# Exploring a minibinder's interface with a STAS domain

The target is a STAS domain-containing protein from Dyella.

Target sequence: MNAASAAVRIDEATPGSVRVSGELTFGNAAAALAAIGAAVGRDGRSVLDLSGITRSDSAGLACVLAVLAQSAERGRKLSVQNMPEGMHLLASVCEVEGLMV

Starting binder: SILIKLLLEALEKLKDLEVEETPEKLKIFKELVKELRKKIKPGMTDEEIVEIIKKEAEKFVEKHKKYEKFYIYYIIVVGIAILIALILLFKSN

Predicted structure:
Amino acid sequence: MNAASAAVRIDEATPGSVRVSGELTFGNAAAALAAIGAAVGRDGRSVLDLSGITRSDSAGLACVLAVLAQSAERGRKLSVQNMPEGMHLLASVCEVEGLMV
Amino acid sequence: SILIKLLLEALEKLKDLEVEETPEKLKIFKELVKELRKKIKPGMTDEEIVEIIKKEAEKFVEKHKKYEKFYIYYIIVVGIAILIALILLFKSN
């Protein structure tokens, strides 16, 4: 039982954006990818706001990149705002930072 | 796409993974991504890309045999995610 891997909280109230809160790590990245992808896809959102993310790792980066990719497949650009510093550094090292703005 | 589905399946399998991310591990990620970027070209089908990723992952595991298996799987997951993002940028341009 993985009850300690809390689901991210998704806020769709602001038109054009999806705000995500909580942790985004290996423990919940699979569930988070599905949930965030669905939320972004419902109304063709253009902003993924990560201001509520308190902890992330490389699985979190993979999750965000996959959500961006899903939007691109639908012909829509999704940009990331308020990226956690750790994720920002990972994206820079992997040379994918430009994909996220 | 089939690539995003594969990533999702890999993330589910690795949800209990506990790996400390260090600069050395990030350097190894960059190595894998660099090799994949040389081989993935615009216009390839998802199936062609999956085969390349599979082949490069096998080479990478063999090359880094002395490292822990969990570490190698972790690198592959992140490498796949980065490659998916790069491929979609190619398709959208």

Every structure and binding outcome here is a computational prediction, not a measurement.

## 1. What does K15G/D16K do in the binder's first helix?

Prediction: The variant binds worse. K15 made a backbone hydrogen bond with target G27, while D16 only grazed target N2. Flexible glycine may loosen the helix, but the model cannot place this variant reliably.

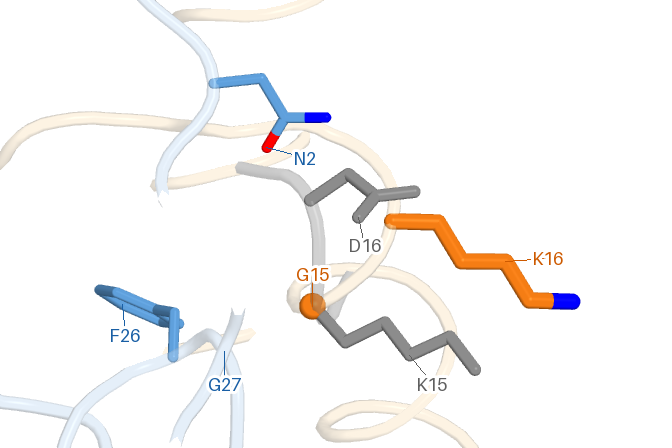
K15G/D16K near target N2, F26 and G27, with old side chains gray, new ones orange and target residues blue. The close-ups each come from a single predicted structure, whose polar contacts are dashed; only those that persist from model to model count as bonds in the text.

## 2. How does K15A/L86P fare?

Prediction: It is a loss, with no dependable binding position. Alanine shortens the side chain that lay against target G27. Proline replaces a leucine touching target L99 and probably distorts helix 4, though either substitution could be responsible.

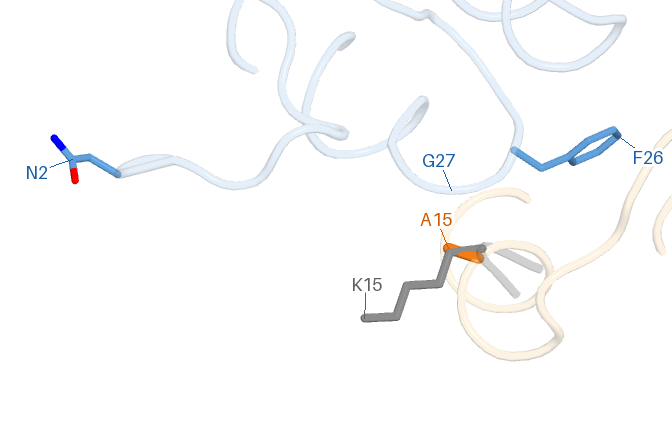
K15A beside target N2, F26 and G27.

## 3. Does L14W/Y74S change anything?

Prediction: Binding stays about the same, and the pair is not kept. W14 in helix 1 makes less contact with target F26 than leucine did. S74 in helix 4 still meets F26 but loses tyrosine's hydrogen bond to target S58, suggesting that bond is dispensable.

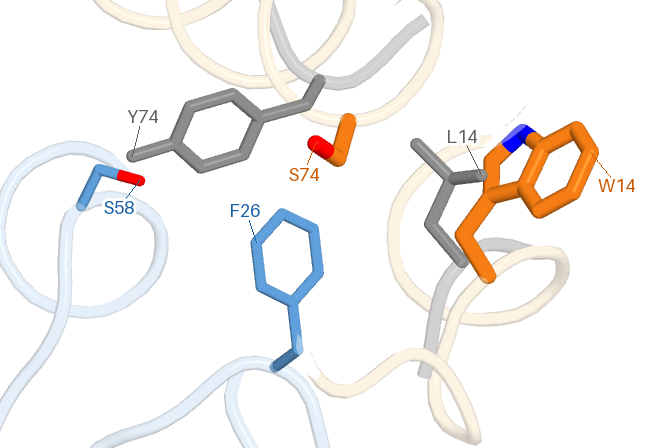
L14W/Y74S with target F26 and S58.

## 4. What about the aromatic pair I4F/L88W?

Prediction: It is harmless but no better, so the start remains the running best. F4 in helix 1 adds target A66 and A69 to its Q70 contact, and W88 in helix 4 adds target A72. Covering more surface apparently is not enough here.

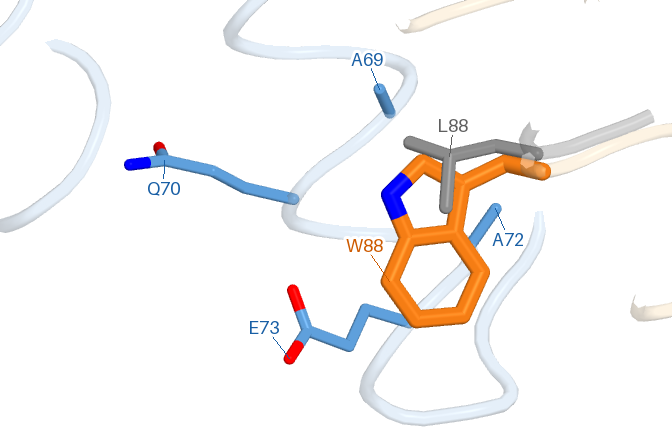
L88W beside target A69, Q70, A72 and E73.

## 5. What follows from L7S/E21L/V78E/I82Y?

Prediction: Binding is far less likely, and the placement is uncertain. The binder's E21, in a loop, hydrogen-bonded to the side chain and backbone of target S58, which leucine's side chain cannot do. V78E puts charge near S58, I82Y enlarges a residue nestled against target L65, C94 and V96, and L7S trims a marginal contact. Their effects cannot be separated.

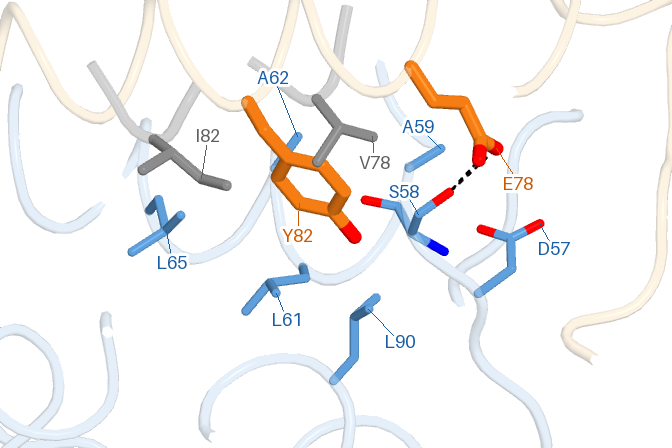
V78E/I82Y near target S58, A62 and L65.

## 6. How does E21L/L26F/A81I compare?

Prediction: This is a large loss, without a convincing complex. The glutamate that bonded to target S58 is gone again. Larger side chains at binder positions 26 and 81 may also crowd target L90 and A62, respectively.

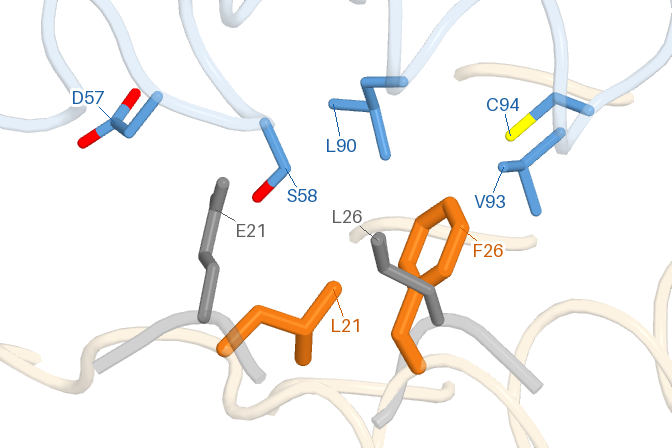
E21L/L26F with target D57, S58 and L90.

## 7. What happens with S1N/Y74R/A85P/L88K?

Prediction: The variant binds worse and has no clear placement. S1 and L88 contacted target E73, Y74 met target F26 and S58, and A85 rested on target L65. Proline may bend helix 4, which also gains two positive charges.

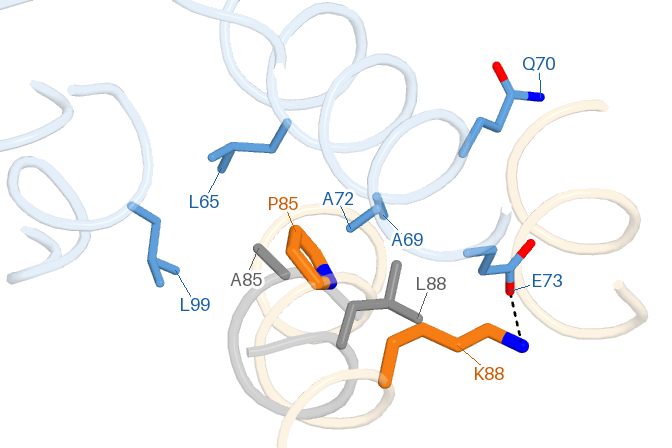
A85P/L88K near target L65, A69 and E73.

## 8. What is the effect of E21N/R37V?

Prediction: It is very harmful, leaving the binding position unresolved. Neutral asparagine may be a poorer partner than glutamate for target S58, and valine in helix 2 cannot reproduce R37's salt bridge to target E95.

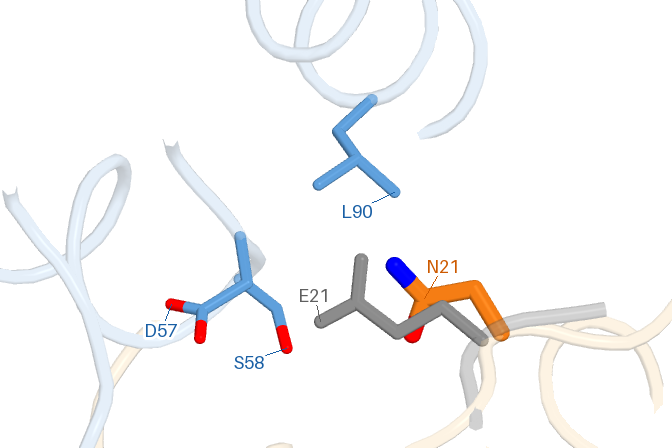
E21N beside target D57 and S58.

## 9. Where does K25S/F29L/L89I lead?

Prediction: The variant binds better and becomes the running best. In helix 4, L89 touched target L99, whereas I89 lies against target L65, L68 and A69, a nonpolar helical face that may suit its shape. In helix 2, L29 gives up phenylalanine's contact with target C94, and position 25 stays off the interface. No substitution can take sole credit.

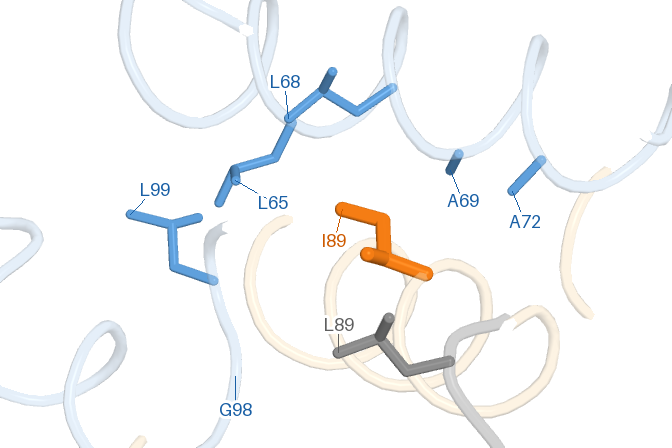
L89I among target L65, L68, A69 and L99.

## 10. Does I82V/L88M alter the fit?

Prediction: Binding is less likely than for the running best. In helix 4, I82 reached target A62 and L65, but the shorter valine reaches only A62. M88 preserves the contact with target A69, so reduced packing at position 82 is the likelier cause.

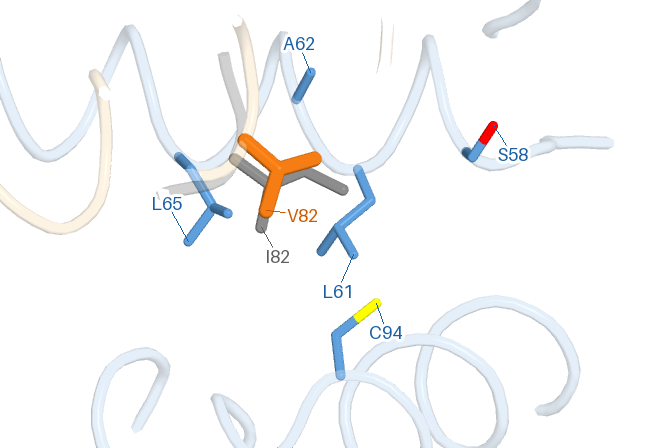
I82V near target A62 and L65.

## 11. What does R37M/A81L bring?

Prediction: It brings a large loss and no trustworthy complex. In the running best, R37 only brushes target C94, and A81 target A62, so lost contacts explain little. Leucine may be too big for position 81, consistent with the variant containing A81I, but neither change is tested alone.

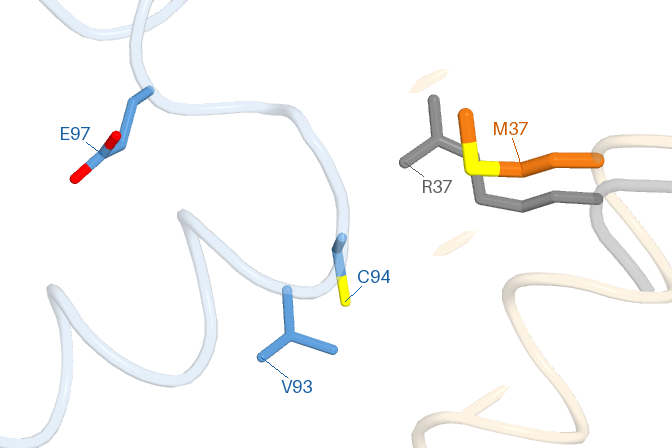
R37M beside target V93, C94 and E97.

## 12. How does L7D/F60L/N93Q turn out?

Prediction: The combination is harmful. L7 in helix 1 rested on target A66, which aspartate hardly reaches, and a charge probably suits that nonpolar spot poorly. Binder positions 60 and 93 make no lasting target contact before or after.

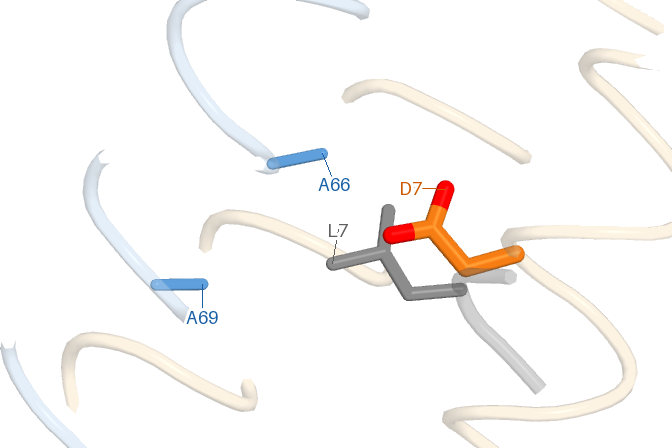
L7D with target A66 and A69.

## 13. What comes of L11F/G43D?

Prediction: It is a gain, and both substitutions carry forward. L11 in helix 1 touched target L33 and A62. Phenylalanine keeps those and adds target A29, A30, C63 and A66, bridging two helices. Their small side chains plausibly leave room for a ring. Binder loop position 43 remains off the interface, making F11 the likelier contributor.

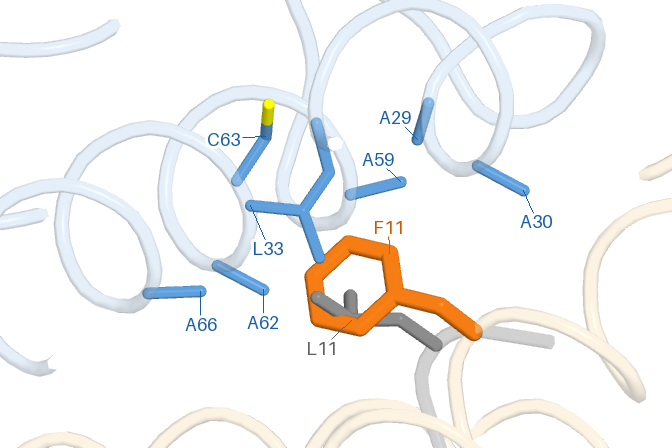
L11F among target A29, A30, L33, A62, C63 and A66.

## 14. How does the binder respond to I4K/L8K/F60L/L86I?

Prediction: It binds better, giving a new running best. I4 only skimmed target Q70 and E73, whereas K4 forms a salt bridge with E73. I86 keeps leucine's contact with target V96 and trades target L65 for L99. Neither K8 nor L60 steadily engages the target. Charge pairing and repacking may both contribute.

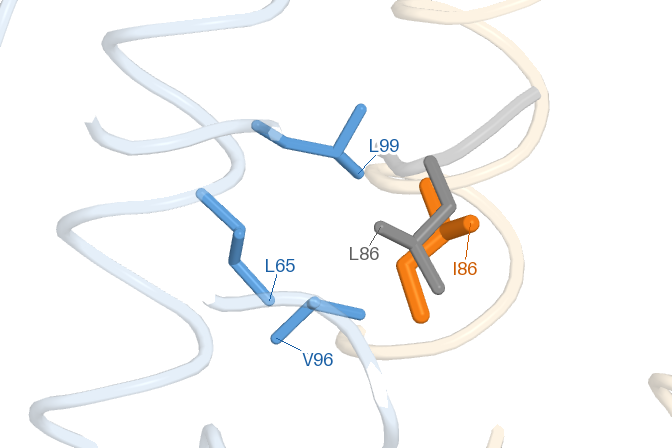
L86I near target L65, V96 and L99.

## 15. Does Y71M/N93Q make a difference?

Prediction: The pair is helpful and joins the running best. Position 71 in helix 4 stays clear of the target, and the terminal Q93 loses asparagine's faint contact with target A72. The contacts do not explain this gain.

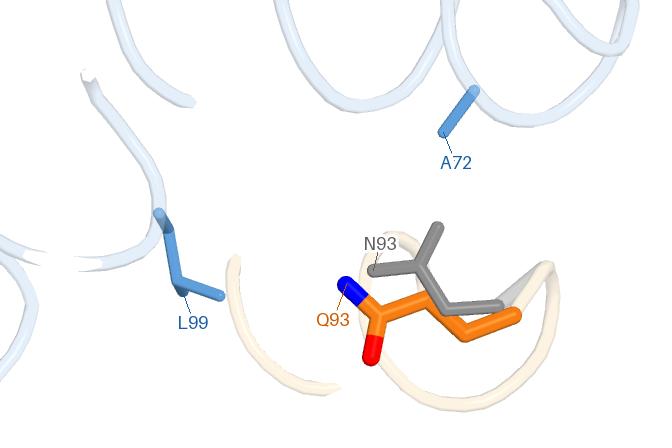
N93Q with target A72 and L99.

## 16. What about E21D/E68P?

Prediction: Binding is essentially unchanged, and the running best stays. Aspartate loses glutamate's contact with target F26 but preserves the hydrogen bonds to target S58. Either carboxylate seems to serve, despite the nearby negative charge of target D57. P68 lies in a binder loop off the interface.

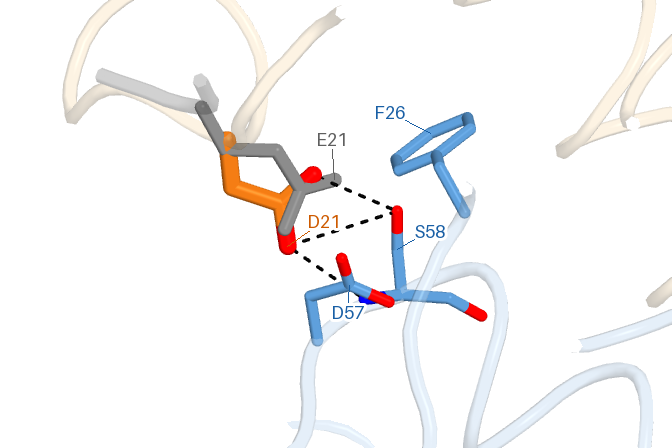
E21D beside target F26, D57 and S58.

## 17. How does E21I/A85L perform?

Prediction: It binds far worse, with no reliable arrangement on the target. Isoleucine's side chain cannot hydrogen-bond to target S58, and leucine may overfill the space where A85 met target L65.

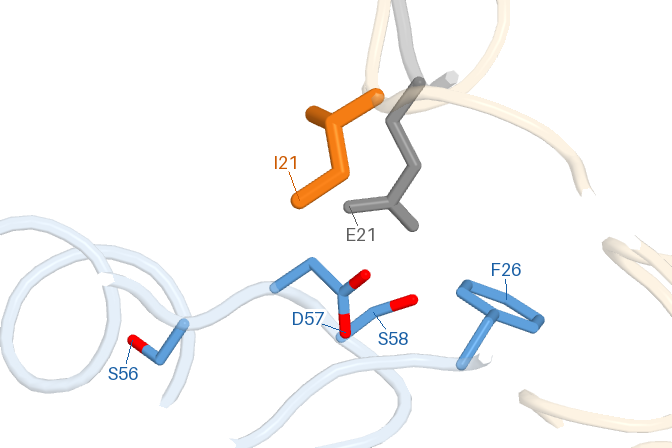
E21I, overlaid on the earlier design's pose, near target F26, D57 and S58.

## 18. What does A10P/Y73E do?

Prediction: Binding becomes less likely. Neither binder position has a lasting target contact before or after, yet the binder's L17, V19 and E21 all lose their hold on target F26. Proline may distort helix 1 and shift the following loop, though the new charge in helix 4 could also matter.

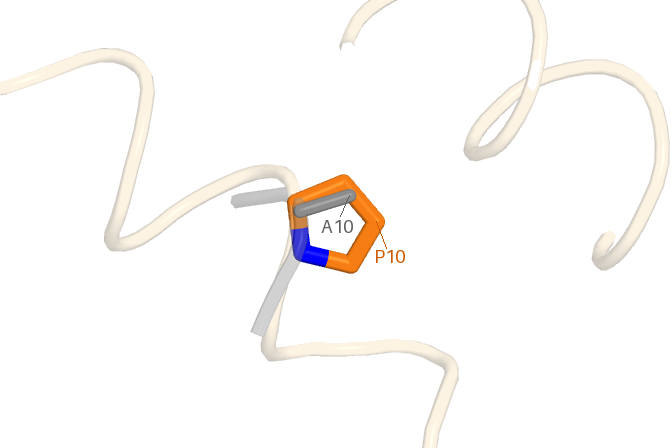
A10P, with no target residue close enough to draw.

## What does this target want from a binder?

The overall best is variant 15, predicted to bind far better than the start. It carries I4K/L8K/L11F/K25S/F29L/G43D/F60L/Y71M/L86I/L89I/N93Q.

Final binder: SILKKLLKEAFEKLKDLEVEETPESLKILKELVKELRKKIKPDMTDEEIVEIIKKEAEKLVEKHKKYEKFMIYYIIVVGIAILIAIILIFKSQ

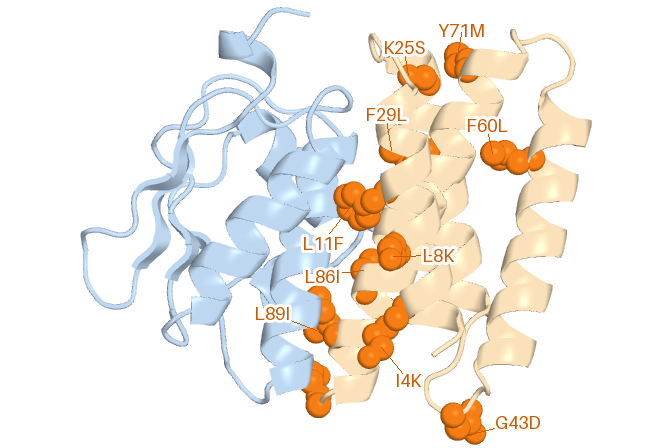
The final complex, with the target pale blue, the binder pale orange and side chains changed from the start as orange spheres.

The predictions favor a fitted, mostly nonpolar interface. An aromatic ring at binder position 11 spans two alanine-rich target helices, while the binder's L14, L17, V19, Y74 and V78 gather around target F26. Along helix 4, branched hydrophobic side chains fit well: I82 meets target A62, I86 meets target V96 and L99, and I89 meets target L68, A69 and L99.

Among polar contacts, the predictions favor an acidic side chain at position 21 for target S58. Every variant without one suffers a large predicted loss, although each also carries other substitutions. Lysine at position 4 complements target E73, and arginine at 37 hydrogen-bonds to the backbone of target C94 and E95.

With the same caution about combined substitutions, the predictions argue against proline within helices, extra bulk at binder positions 81 and 85, a shorter side chain at 82, and a small polar or acidic residue at 7.